Side-chain changes in a minibinder against an Aeromonas protein

The target is the organic solvent tolerance-like N-terminal domain-containing protein from Aeromonas.

Target sequence: MFEFTVNKAALLSLSLLFTSSAMAMEISADKSKTVQEFTGNVILKVNDNESVTVFADSVRKSQDGMEYYGKVTLSAEKFNAEADKIKSATDGHGTTTFTTDKLTLISK

Starting binder: MYFEAEIDGEIVTIDIEEDDDDGDGWYYIVLSLKKRYGVSWINGKGMSEEEIIEEAKKAAKEMVEFIKKEEENQ

The predicted pose of the binder on its target:
Amino acid sequence: MFEFTVNKAALLSLSLLFTSSAMAMEISADKSKTVQEFTGNVILKVNDNESVTVFADSVRKSQDGMEYYGKVTLSAEKFNAEADKIKSATDGHGTTTFTTDKLTLISK
Amino acid sequence: MYFEAEIDGEIVTIDIEEDDDDGDGWYYIVLSLKKRYGVSWINGKGMSEEEIIEEAKKAAKEMVEFIKKEEENQ
Repeated sequence: MFEFTVNKAALLSLSLLFTSSAMAMEISADKSKTVQEFTGNVILKVNDNESVTVFADSVRKSQDGMEYYGKVTLSAEKFNAEADKIKSATDGHGTTTFTTDKLTLISK
Repeated sequence: MYFEAEIDGEIVTIDIEEDDDDGDGWYYIVLSLKKRYGVSWINGKGMSEEEIIEEAKKAAKEMVEFIKKEEENQ
């Protein structure tokens, strides 16, 4: 497996390309942050033992929970999540479900 | 319950409401600062009014910090 990786940097010419400039990347930094984007019927479930505060430009209470509009940010201990619009529903026993079309998840 | 709190130079409007009519239930805390809203939930079972107010102030401080960071990062 690892030999395949090395040999296969020799891949294809194809040996010609293997003499090539395969570049190794080295990164050094004091901190790292992961950003992930999810699209299409995104569902985020949060347990009652995790505290979440939701920031938005406007908020509307609905029969099933809450609707948040405009620069919506979910703030939690280990992550932030951002969206243009989020709907939430709470089951009354500490599980909250957030749904949206597109969500950006940012680790803390 | 409705009041204002000054936190780190910002005035946050705090509105604490029961989530159901029977009491002994969940409370939600609606925060307002600089045309933004914040919403947080708390299970108020077994908590005094003073304890609930303190949790709301903690949420307000979190909102102030969030807004200030947002302004710094643009």

Each effect comes from comparing modelled interfaces, so structures and outcomes alike are computed rather than measured.

1. What impact does mutating binder Arg36 to Leu have on binding strength? Prediction: Binding strength decreases. Arg36, on the binder's fourth strand, forms a salt bridge with target Asp57 and a hydrogen bond to the backbone of target Lys71. Leucine can make neither, which may explain why the mutant has no reliable placement. The starting design remains the incumbent, the best so far.

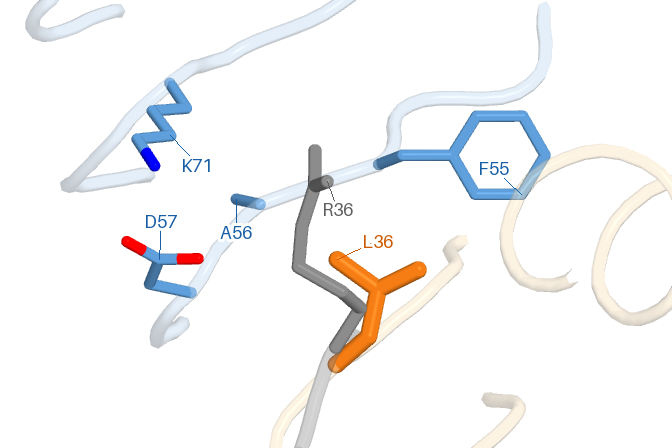
Arg36 to Leu, with the old side chain gray, the new one orange, and target Phe55, Ala56, Asp57 and Lys71 blue. These views use one predicted model apiece and draw its polar contacts as dashes; a bond that most other predictions lack is treated as absent in the text.

2. Is binder Val39 to Tyr harmful or helpful to the complex? Prediction: Very harmful. Val39, also on the fourth strand, pairs backbone to backbone with target Val54 and rests against target Val59 and Tyr68. The mutant's position is uncertain, but tyrosine is probably too bulky to fit between the paired proteins.

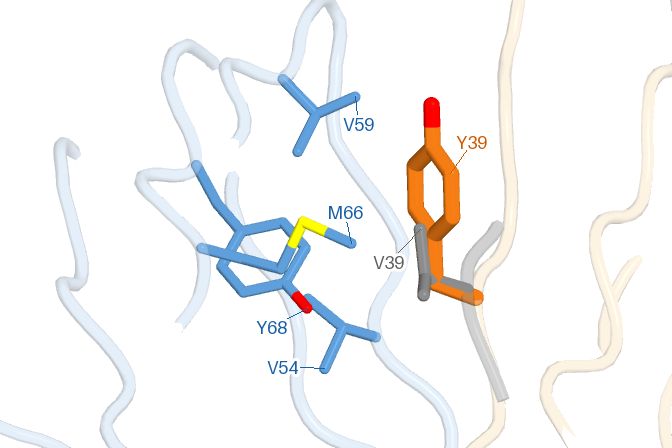
Val39 to Tyr, with target Val54, Val59, Met66 and Tyr68.

3. If binder Asp21 to Asn is introduced, does binding go down? Prediction: No, it goes up. The loop aspartate has no lasting target contact, whereas asparagine hydrogen-bonds to the backbone of target Gln63 and lies against target Asp64. Removing a negative charge plausibly lets the loop approach that acidic residue. This mutant becomes the incumbent.

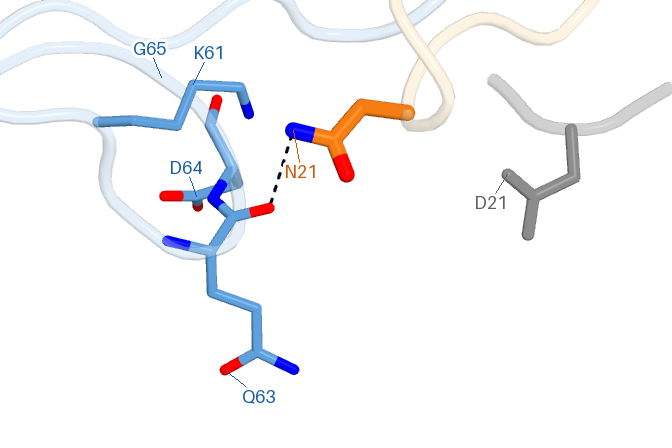
Asp21 to Asn, with the old binder laid onto the new pose beside target Lys61, Gln63, Asp64 and Gly65.

4. Is binder Arg36 to Phe likely to strengthen binding? Prediction: No, it probably weakens it greatly. An aromatic ring cannot replace arginine's salt bridge to target Asp57 or its hydrogen bonds to the target backbone at Ala56 and Lys71. That loss is the likely cause, though the mutant yields no dependable complex to inspect.

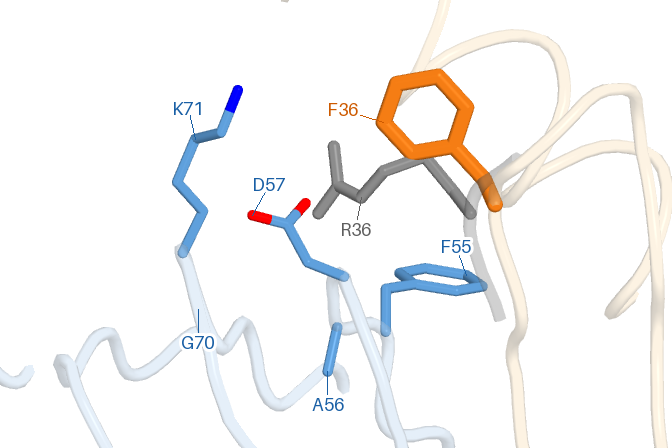
Arg36 to Phe, with target Phe55, Ala56, Asp57 and Lys71.

5. Is the effect of binder Gly23 to Pro on affinity enhancing, neutral or detrimental? Prediction: Strongly enhancing. Neither residue steadily touches the target, so the benefit looks indirect, perhaps from proline stiffening this loop. Binder Asp19 gains a hydrogen bond to target Thr90, and binder Asp22 and Trp26 meet target Gly92 and Gly94, respectively. Meanwhile, binder Tyr28 loses target Lys61 and binder Ser40 loses target Thr53. Pro23 joins Asn21 in the incumbent.

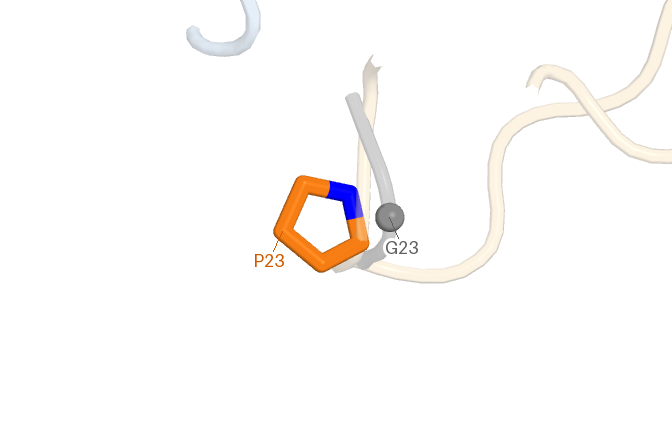
Gly23 to Pro, with no target residue near enough to draw.

6. How does binder Tyr28 to Leu affect binding strength? Prediction: It decreases sharply. Tyr28, on the third strand, leans on target Met66, while leucine finds no steady partner. The binder's contacts with target Thr90, Gly92 and Gly94 gained with Pro23 also vanish, though others form at target Thr53 and Phe55. The ring's reach may help seat this side of the binder.

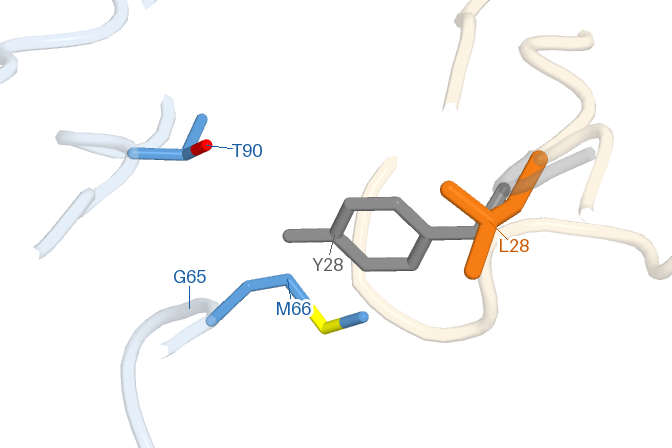
Tyr28 to Leu, with target Gly65, Met66 and Thr90.

7. Does binder Tyr28 to Phe harm or help the complex? Prediction: It harms it, though less than leucine does. Phenylalanine keeps the contact with target Met66, consistent with a ring being useful here. Tyrosine's hydroxyl seems to matter too, but the contacts do not show why.

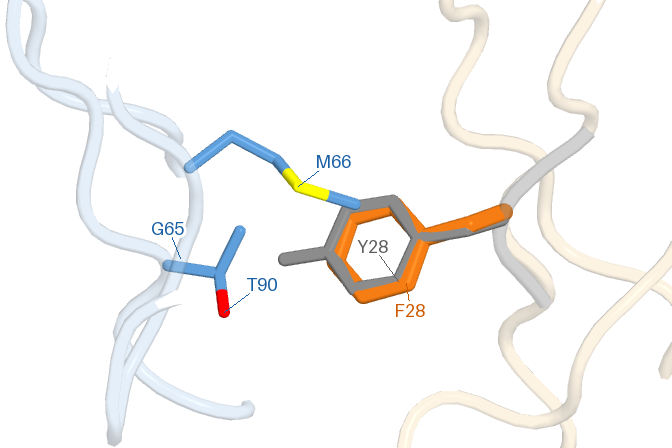
Tyr28 to Phe, with target Gly65, Met66 and Thr90.

8. With binder Tyr37 to Lys, does binding go down? Prediction: Yes, it drops steeply. Tyr37, on the fourth strand, pairs with the backbone of target Ala56 and covers target Asp57, Ser58 and Val59. The mutant cannot be placed with confidence. A flexible, charged chain is presumably a poor substitute for that broad ring.

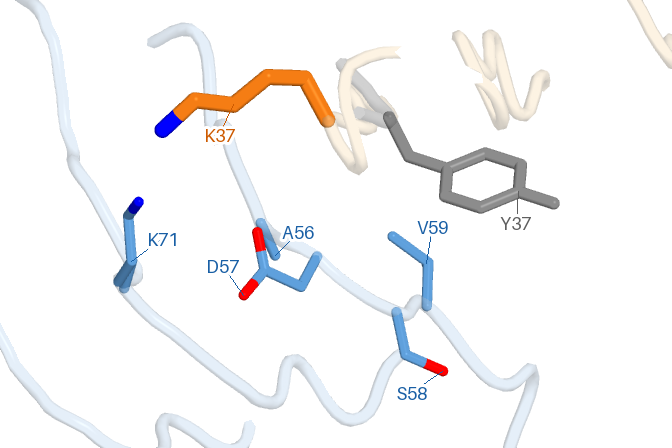
Tyr37 to Lys, with target Ala56, Asp57, Ser58 and Val59.

9. Is binder Val39 to Phe likely to tighten binding? Prediction: No, it probably weakens it severely. Valine's fit against target Val59 and Tyr68 gives way to an uncertain arrangement. Phenylalanine fares like tyrosine here, which points to the ring's bulk rather than the hydroxyl as the problem.

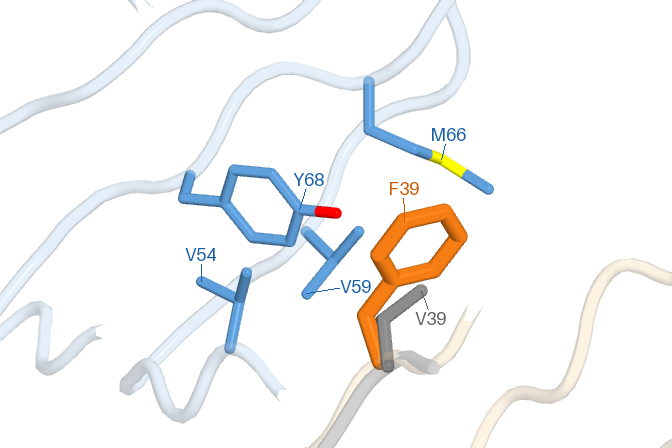
Val39 to Phe, with the mutant laid onto the earlier design's pose beside target Val54, Val59, Met66 and Tyr68.

10. How should binder Glu62 to Lys be classified for affinity: enhancing, neutral or detrimental? Prediction: Roughly neutral. Glu62, on the binder's helix, hydrogen-bonds to target Thr53 and Ser75, whereas lysine only grazes target Ser51 and Phe55. Those bonds apparently add little, perhaps because water can satisfy the same groups. The incumbent keeps Glu62.

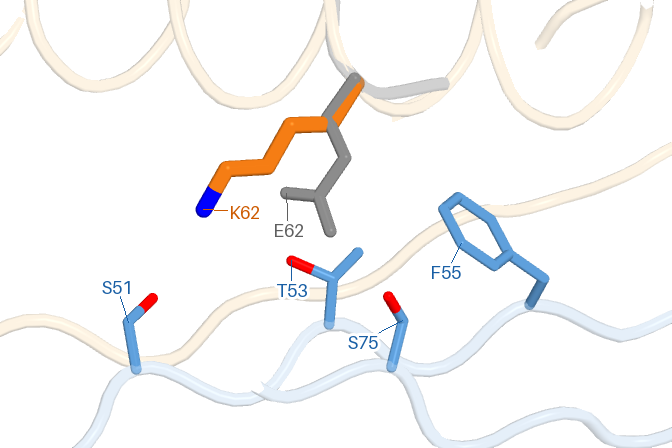
Glu62 to Lys, with target Ser51, Thr53, Phe55 and Ser75.

11. What does binder Tyr37 to Glu do to binding strength? Prediction: It decreases greatly. Glutamate keeps the pairing with target Ala56 and adds a hydrogen bond to the backbone of target Val59, but loses target Asp57. Binder Asp19 and Trp41 also lose target Thr90, and Trp41 leaves target Gly94. Since both charges fare badly at position 37, the missing ring is a likelier cause than repulsion alone.

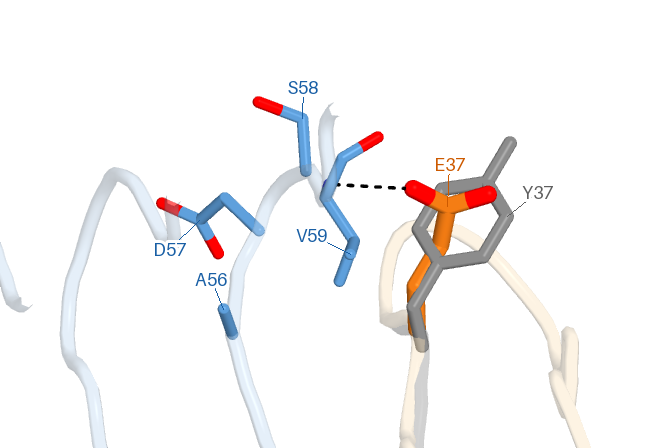
Tyr37 to Glu, with target Ala56, Asp57, Ser58 and Val59.

12. Is binder Met63 to Tyr harmful or helpful to the complex? Prediction: Very harmful. Met63 reaches from the helix to target Phe55, and the mutant has no convincing docked position. Methionine can bend around an aromatic ring, whereas the wider, stiffer tyrosine may crowd it.

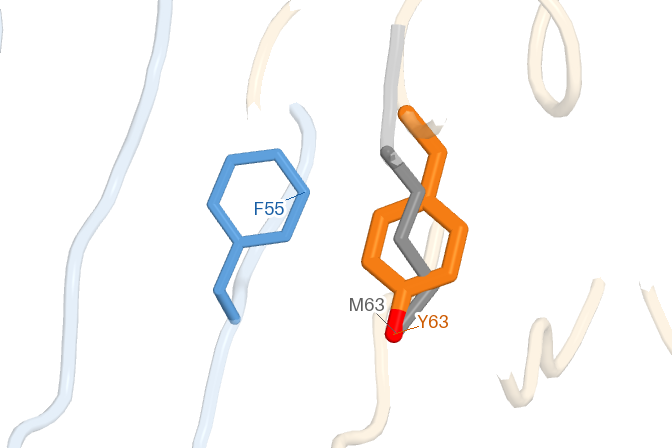
Met63 to Tyr, with target Phe55.

13. If binder Asp22 to Leu is introduced, does binding fall? Prediction: No, it rises. The loop aspartate hydrogen-bonds to the backbone of target Gly92, while leucine sits against target Thr90. Binder Asp19 trades Thr90 for a salt bridge with target Lys61, and binder Asn21 gains target Ser62 and Gly65, though binder Trp41 loses target Thr90 and Gly94. The benefit may reflect both nonpolar packing and the loop's new partners. The incumbent now includes Leu22.

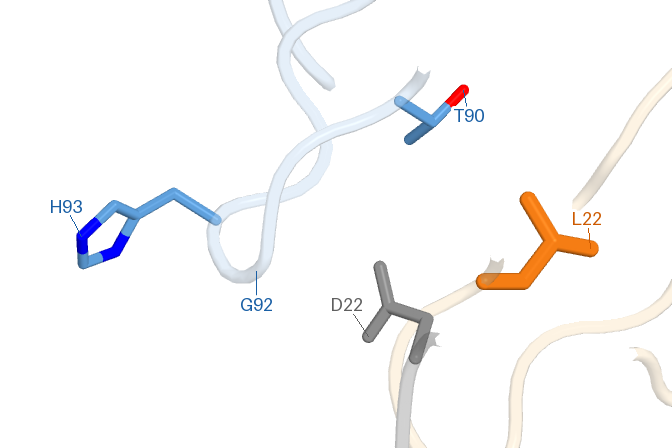
Asp22 to Leu, with target Thr90, Gly92 and His93.

14. In this incumbent, is binder Arg36 to Phe likely to strengthen binding? Prediction: No, it probably weakens it greatly. Phenylalanine merely brushes target Ala56 and Asp57, without the salt bridge or the hydrogen bond to the backbone of target Lys71. The altered loop does not appear to make those bonds dispensable.

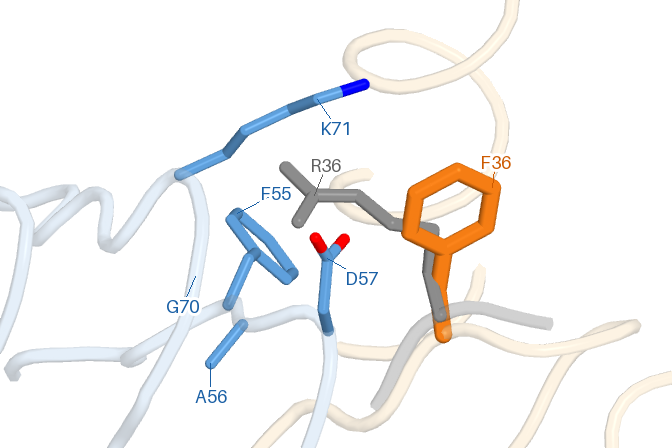
Arg36 to Phe, with target Ala56, Asp57, Gly70 and Lys71.

15. Is binder Phe66 to Asp enhancing, neutral or detrimental for affinity? Prediction: Detrimental. Phe66, on the helix, lies against target Phe55 and Thr73, while aspartate reaches only Phe55. Binder Arg36 picks up Phe55, but binder Asn21 loses target Ser62 and Gly65. A small charged group probably suits this aromatic patch poorly.

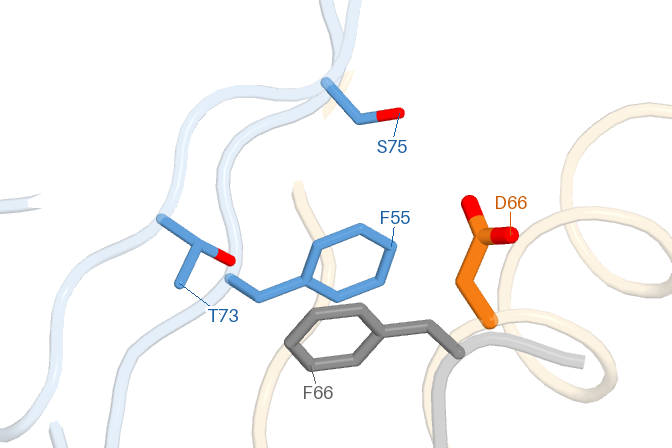
Phe66 to Asp, with target Phe55, Thr73 and Ser75.

16. What impact does binder Ser40 to Tyr have on binding strength? Prediction: It decreases sharply. In the incumbent, Ser40 on the fourth strand touches target Thr53. No trustworthy complex emerges for the mutant, possibly because a large ring obstructs the neighbouring strand pairing.

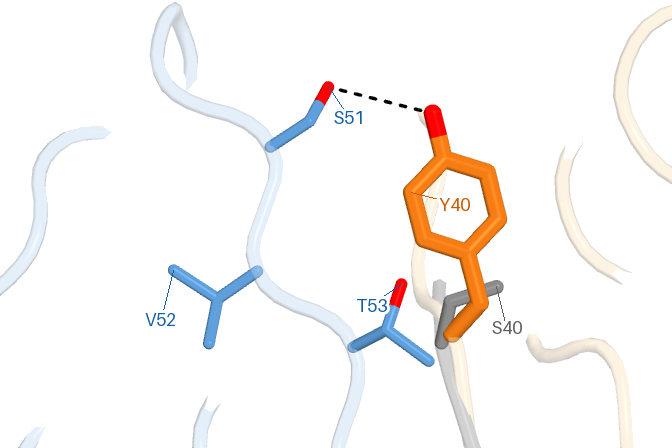
Ser40 to Tyr, with target Ser51, Val52 and Thr53.

The best design of the series combines Asp21 to Asn, Asp22 to Leu and Gly23 to Pro, and is predicted to bind far better than the start.

Final binder: MYFEAEIDGEIVTIDIEEDDNLPDGWYYIVLSLKKRYGVSWINGKGMSEEEIIEEAKKAAKEMVEFIKKEEENQ

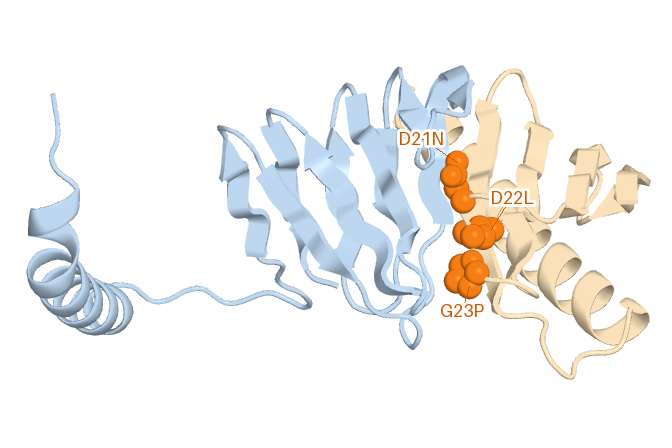
The whole final complex, with the target pale blue, the binder pale orange and the side chains that differ from the start as orange spheres.

Against this target, the predictions favor a binder strand paired with the target backbone at Val54 and Ala56. Along that strand they favor arginine at 36 for target Asp57, tyrosine rather than a charged residue at 37, and compact valine and serine at 39 and 40. Around it, binder Tyr28 suits target Met66, and binder Met63 and Phe66 give target Phe55 nonpolar partners, while position 62 tolerates a charge reversal.

In the binder's loop, they favor neutral asparagine at 21 beside target Asp64, leucine at 22 against target Thr90, and proline at 23. They disfavor aromatic bulk at binder positions 39, 40 and 63, nonpolar replacements at 36, a trimmed side chain at 28, and an acid at 66.